# Substitutions in a minibinder against a DNA repair methyltransferase

The target is a methylated-DNA--protein-cysteine methyltransferase from Rhodospirillales, or possibly one domain of it. Enzymes of this family repair DNA by moving a methyl group onto one of their own cysteines.

Target sequence: MPRLTINTPVGLLTIVERGCAIKKICWSTSQKNEKTKLLLGAQKELENYFEGKLTRFTVPINPYGTSFQRKVWNSMAEIPFGKTATYGQIASTLHTSPRAVGNACSKNPLPIIIPCHRVIGGNGALNGYTGGKGLKTKLFLINHENNS

Starting binder, 87 residues: MELEFTREELRSYFNNFLSIILSMLAEQAKNVKSEEEMKKFEENAKESPKKFKKQVREVMDDEEDIRAINKKADREFDEFMKRVKSQ

Co-folded model of the target and the binder:
């Protein structure tokens, strides 16, 4: 699978392509980097996002997961740049529990592109972040979008 | 580039996040229509300063910064709750 490591304000990210779509983003480096048209396109969109020039990703994605996980990730993708939603709001829309939503959020294969950082608790809890430097990365992303 | 945040940046991030939480709670309060719902809202909202302070402690290292941010959070949550009850 082609992959490309990029340097971002939240650290080194490796973009992984499968077929004609982005499959996942890893919080790691790759020893074998390939500059496919798709990976370069994803790199450019992520660079524009961190520069405040892009608020909506258009690169094709194909995250692997259960039907339920994909429903949660699709719901997160609808949260606008600079806005937040609660686990309870997503749970209500999908007729499930906030705990089940939180579990699916923690397994997001495409951080930043699928904006799990935009989901917070109904009482304002950050509840964690599985990538980068954890809550520092989540706070950075929330503040980045709010100040752009 | 390595992910590092200055003390000033972390203070700014938490001040902004406090505003986000208060705006979210204000929107929830608009949907409160009974005294019973107000009691449930207040019970849930009492967790907000507790969760906020826990997260400040997890992320920040400077005790003076932690005390200042937590004091501001307590004041602003108290003022918010007073406004909600008076409306």
């Amino acid at each position: 699978m082609p992959r490309l490591t990029i340097n971002t304000p939240v650290g080194l990210l490796t973009i992984v392509e499968r077929g004609c779509a982005i499959k996942k983003i890893c919080w790691s480096t790759s020893q074998k980097n390939e500059k496919t048209k798709l990976l370069l396109g994803a790199q450019k969109e992520l660079e524009n996002y961190f520069e405040g020039k892009l608020t909506r990703f258009t690169v094709p994605i194909n995250p692997y997961g259960t039907s339920f996980q994909r429903k949660v990730w699709n719901s997160m993708a609808e949260i606008p740049f600079g806005k937040t939603a609660t686990y309870g709001q997503i749970a209500s829309t999908l007729h499930t529990s906030p705990r089940a939503v939180g579990n699916a959020c923690s397994k997001n294969p495409l951080p930043i592109i699928i904006p799990c950082h935009r989901v917070i608790g109904g009482n304002g809890a950050l509840n964690g972040y599985t990538g980068g430097k954890g809550l520092k990365t989540k706070l950075f992303l929330i503040n980045h979008e709010n100040n752009s | 580039m390595e992910l590092e945040f200055t003390r000033e940046e972390l203070r700014s991030y938490f001040n902004n996040f406090l505003s986000i939480i208060l705006s979210m709670l204000a929107e929830q309060a608009k949907n409160v229509k009974s005294e019973e719902e107000m009691k449930k809202f207040e019970e849930n909202a009492k967790e907000s300063p507790k969760k906020f302070k826990k997260q400040v402690r997890e992320v920040m290292d400077d005790e003076e910064d932690i005390r200042a941010i937590n004091k501001k959070a307590d004041r602003e949550f108290d003022e918010f709750m007073k406004r909600v009850k008076s409306q």

The site on the target centres on a glycine-rich loop, I120 to N127, and a helical stretch, L135 to N147. All structures and outcomes here come from computation rather than measurement, so real binding may differ. Each mutant is built on, and compared with, the current lead, which is initially the starting binder.

## M1S

Is M1S worth pursuing for binding?

Result: Not for binding, which is predicted to stay about the same. M1, on the binder's opening loop, only grazes target N7 and G11, and serine still grazes G11. Little seems to be at stake, and the substitution is not kept.

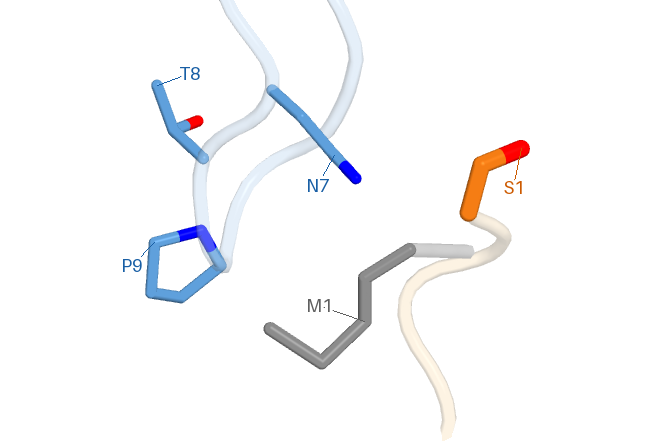
M1S near target N7, T8 and P9, with the old side chain gray, the new one orange and target residues blue. These views use one predicted model apiece and draw its polar contacts as dashes; the discussion ignores those that don't recur across predictions.

## F17D

Is F17D worth synthesizing if the goal is tighter binding?

Result: No, it is predicted to bind far worse. F17, in the binder's first helix, rests against target L126 and L139. The mutant cannot be placed reliably, plausibly because a short, charged aspartate is a poor partner for two leucines.

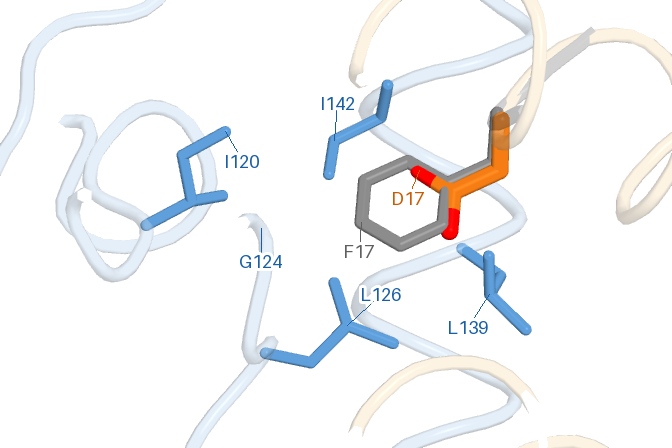
F17D laid onto the earlier design's pose, with target I120, L126, L139 and I142.

## F17K

What happens to affinity when F17K is introduced?

Result: Predicted affinity falls steeply, and again the binding pose is uncertain. Lysine is longer than aspartate and opposite in charge, so the shared problem is probably trading a hydrophobic ring for a charge beside target L126 and L139.

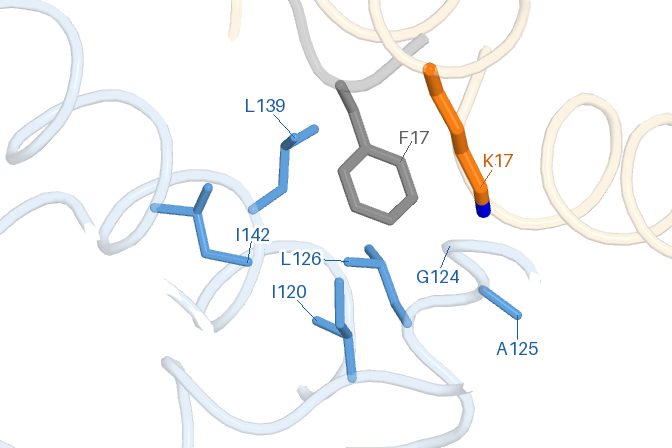
F17K with target I120, L126, L139 and I142.

## E2K, F5N and Q28S

Can we order E2K, F5N and Q28S together without worrying about losing binding?

Result: No, binding is expected to drop sharply. In the opening loop, F5 lies against target K136 and F140, whereas asparagine only brushes K136. In the first helix, Q28 hydrogen-bonds to the backbone of target G122, while the shorter serine makes no lasting contact. Binder position 2 swaps a faint touch on target K133 for one on P9. Binder L3 picks up target F140, apparently too little compensation, but no single substitution can be blamed.

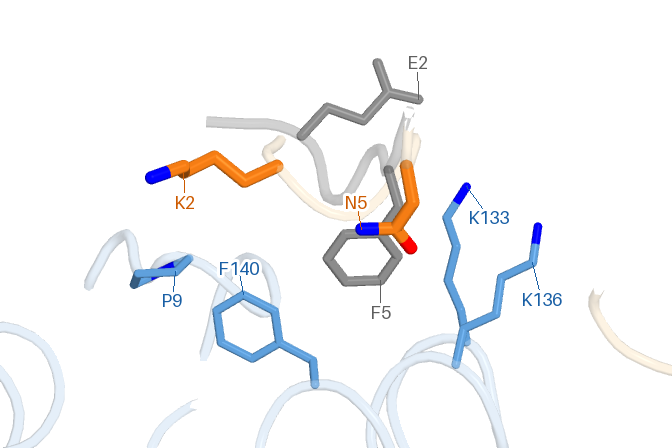
F5N and E2K with target P9, K133, K136 and F140.

## V59P

Which direction does affinity move with V59P?

Result: Far downward, in the prediction. Valine and proline both sit against target K136, so contacts do not explain the loss. Position 59 is in the binder's second helix, which proline may distort because it lacks a backbone NH.

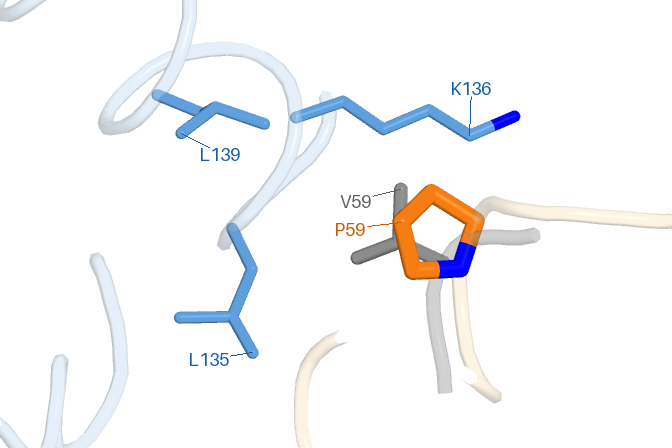
V59P with target L135, K136 and L139.

## F17R

Would you say F17R pushes affinity up or down?

Result: Down, by a large predicted margin. No dependable pose emerges. Arginine has a flat end group, but its charge probably makes it a poor stand-in for phenylalanine against target L126 and L139.

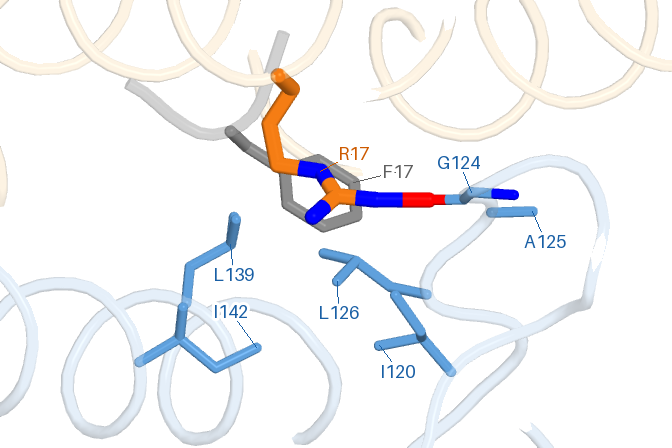
F17R with target I120, L126, L139 and I142.

## N16S

Is N16S worth pursuing for binding?

Result: No, it is predicted to bind worse. From the binder's first helix, both asparagine and serine hydrogen-bond to target N143, so no lost bond accounts for this. The longer amide may simply fit that polar surface better.

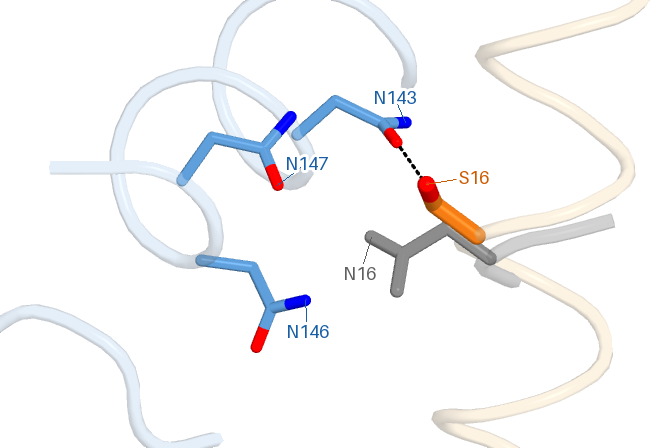
N16S with target N143, N146 and N147.

## I21H, Q28T and S48F

Is a mutant with I21H, Q28T and S48F worth synthesizing for tighter binding?

Result: No, its predicted binding is far worse, with no trustworthy pose. All three binder positions face the target loop: I21 nestles against G124, while Q28 and S48 hydrogen-bond to the backbones of G122 and N123. Added polarity at 21, shorter reach at 28 or bulk at 48 could each be responsible.

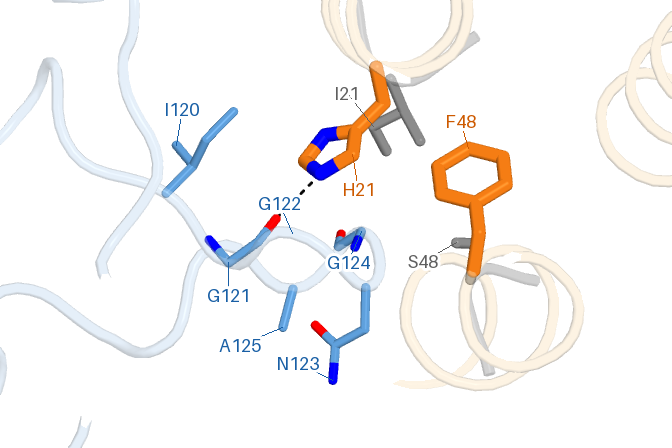
I21H and S48F beside the target loop from I120 to A125.

## M1F, S12N and Q55F

What happens to affinity when M1F, S12N and Q55F are introduced together?

Result: Predicted affinity falls a long way. Q55, in the binder's second helix, leans on target A125 and L126 and hydrogen-bonds to the L126 backbone. Phenylalanine keeps the packing and adds target L135, but cannot form that bond. Binder F1 settles against target N7, and position 12 still only skims target N143. The lost bond is a likely cause, though Q55F is not tested alone.

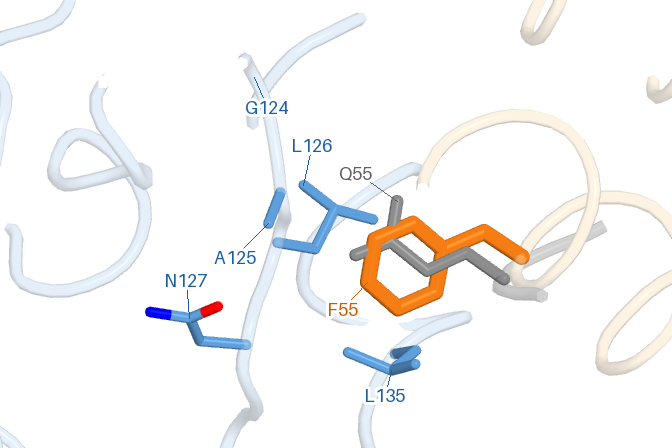
Q55F with target A125, L126 and L135.

## Y13M

Can we order Y13M without worrying about losing binding?

Result: Yes, binding is predicted to improve. Y13, in the first helix, contacts target F140 and N143, with a backbone hydrogen bond to N143. Methionine retains these and also reaches target L139, although binder F5 loses target K136. A flexible, nonpolar chain may follow this surface better than a rigid ring. This mutant becomes the current lead.

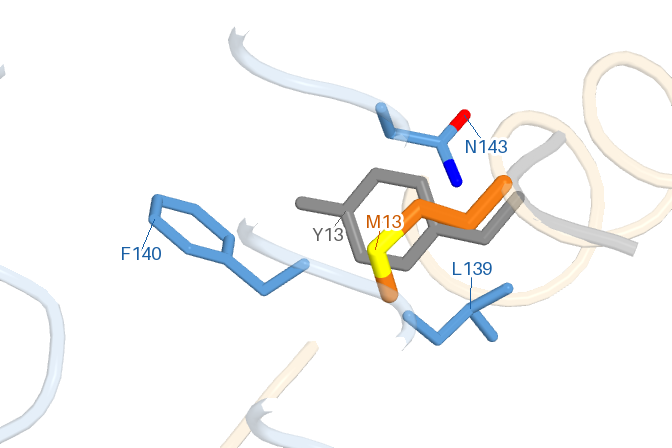
Y13M with target L139, F140 and N143.

## F14M, N16D and F17R

Which direction does affinity move with F14M, N16D and F17R together?

Result: Sharply downward, as modelled. In the first helix, M14 keeps phenylalanine's contact with target L139, but D16 gives up asparagine's hydrogen bonds to target N143 and N147. R17 here lies against target L126 and L139 and hydrogen-bonds to the G124 backbone. Among other shifts, binder I20 loses target N146, and binder M24 trades target G122 and N123 for G124. F17R is suspect from its earlier showing alone, but the others may contribute.

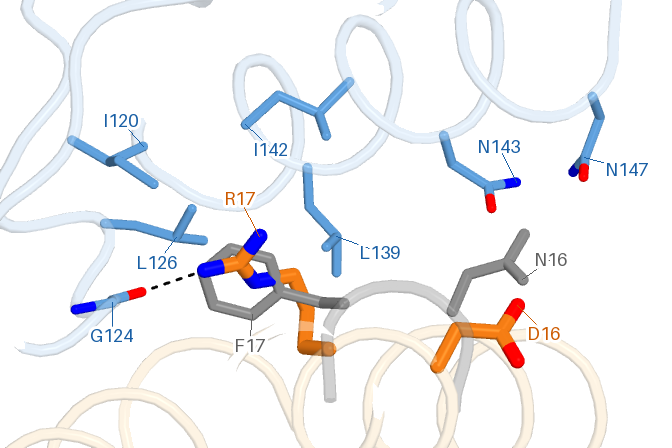
F17R and N16D with target G124, L126, L139, N143 and N147.

## S12K

Does S12K strike you as pushing affinity up or down?

Result: Neither direction, the prediction suggests. Serine and lysine at this first-helix position both make only glancing contact with target N143, probably leaving the new charge in solvent. The current lead stays.

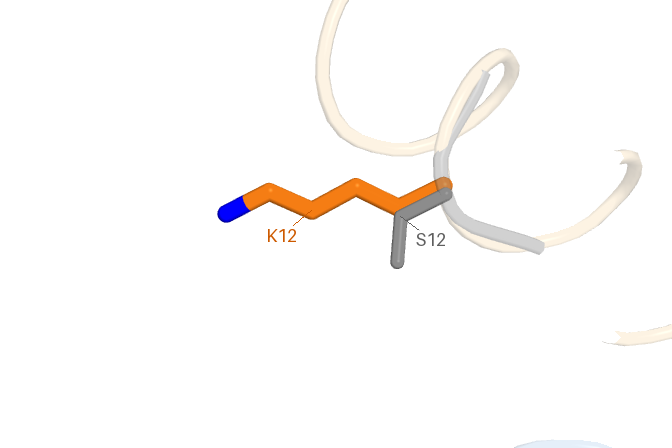
S12K, with no target residue close enough to be drawn.

## F17W

Is F17W worth pursuing for binding?

Result: No, predicted binding is worse, though the loss is smaller than with charged replacements. Tryptophan keeps target L126 and L139 and adds I120, G124 and I142, while binder E47 gains target N123. The extra contacts do not explain a decline; perhaps the larger ring crowds a space suited to phenylalanine.

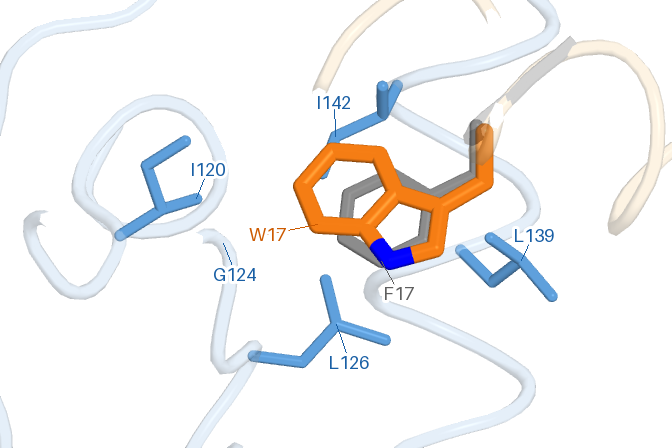
F17W with target I120, G124, L126, L139 and I142.

## M1S in the Y13M background

Is M1S worth synthesizing for tighter binding on this lead?

Result: Probably not, since predicted binding looks about the same. Here the backbone of binder M1 hydrogen-bonds to target K133, whereas serine only brushes target N7. Binder F5 regains target K136, which may offset that loss. The substitution is not kept.

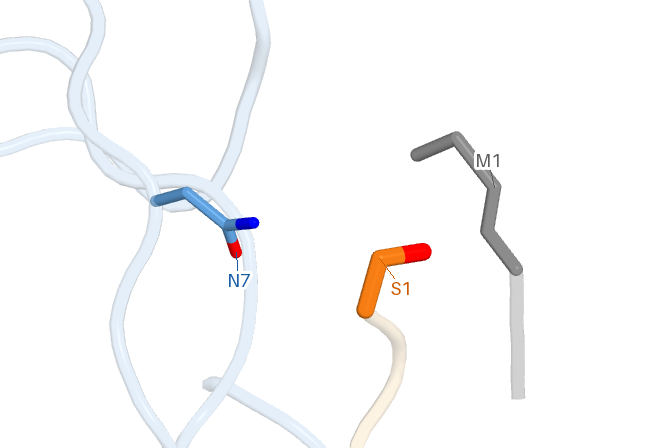
M1S near target N7, with the old binder laid onto the new pose.

## V32A, S48A and K51V

What happens to affinity when V32A, S48A and K51V are introduced together?

Result: Predicted affinity rises. In the second helix, A48 forfeits serine's hydrogen bond to the target N123 backbone, and V51 takes over lysine's contact with target A125. Loop position 32 has no persistent target contact either way. Binder N44 now meets target G122 and N123, and F5 recovers target K136, while M24 loses target N123. Smaller, nonpolar side chains may seat the helix better against the target loop, but the credit cannot be divided. All three are carried into the new current lead.

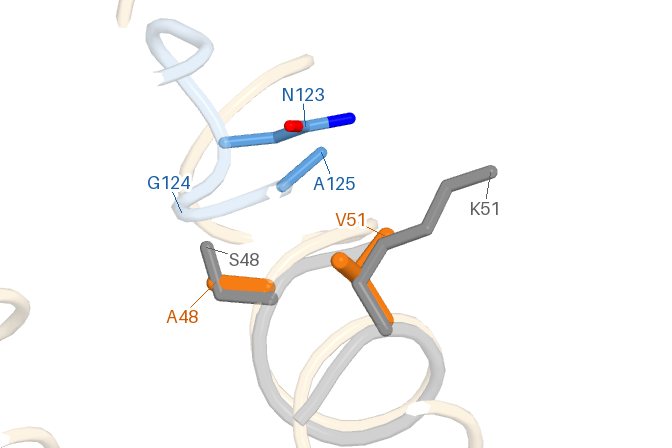
K51V and S48A with target N123, G124 and A125.

## E2D, E4N and F5Y

Can we order E2D, E4N and F5Y together without worrying about losing binding?

Result: Yes, binding is expected to hold about steady. Binder loop positions 2 and 4 shed only faint contacts around target K133 and K136. Tyrosine, like F5, rests on target K136 and F140, suggesting that either ring serves. None of the three is kept.

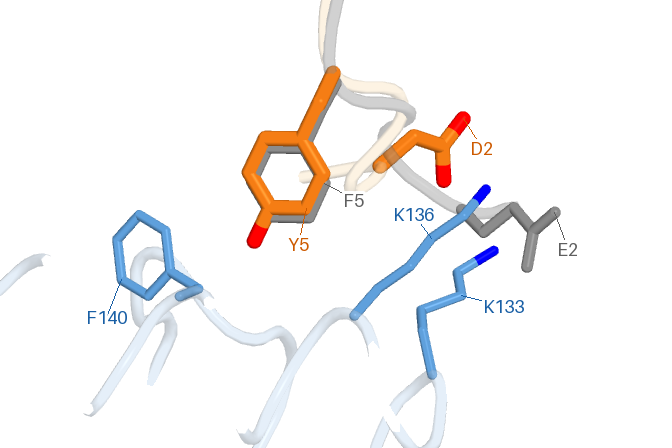
F5Y and E2D with target K133, K136 and F140.

## What this target wants from a binder

The best design carries Y13M, V32A, S48A and K51V. It is predicted to bind far better than the starting binder, with a confidently modelled interface.

Final sequence: MELEFTREELRSMFNNFLSIILSMLAEQAKNAKSEEEMKKFEENAKEAPKVFKKQVREVMDDEEDIRAINKKADREFDEFMKRVKSQ

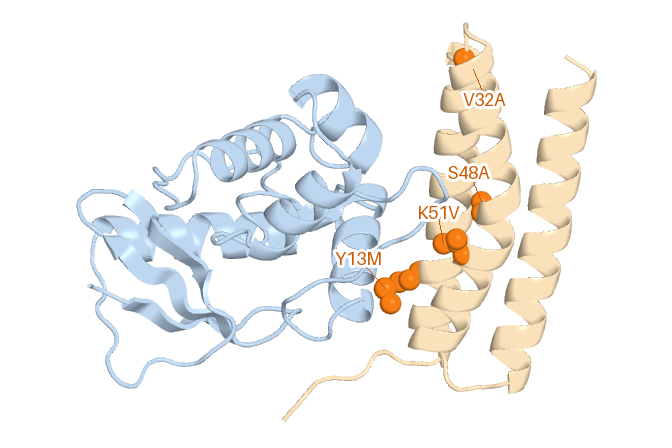
The whole final complex, with the target pale blue, the binder pale orange and side chains that differ from the start as orange spheres.

The predictions favor a hydrophobic centre over target L126, L139 and F140: phenylalanine at binder position 17 and methionine at 13, supported by F14 and probably an aromatic ring at 5. Binder I21 and M24 cover the glycine-rich loop, and V59 meets target K136.

Around that centre, they favor amides: binder N16 for target N143 and N146, and Q28 and Q55 for the exposed loop backbone, although those glutamines are only changed in combinations. Small nonpolar residues at binder 48 and 51 do well together with A32, while positions 1 and 12 offer little in the substitutions tried.

The predictions argue against charge or extra bulk at binder 17, serine at 16 and proline at 59. Touching more of this target does not by itself improve predicted binding.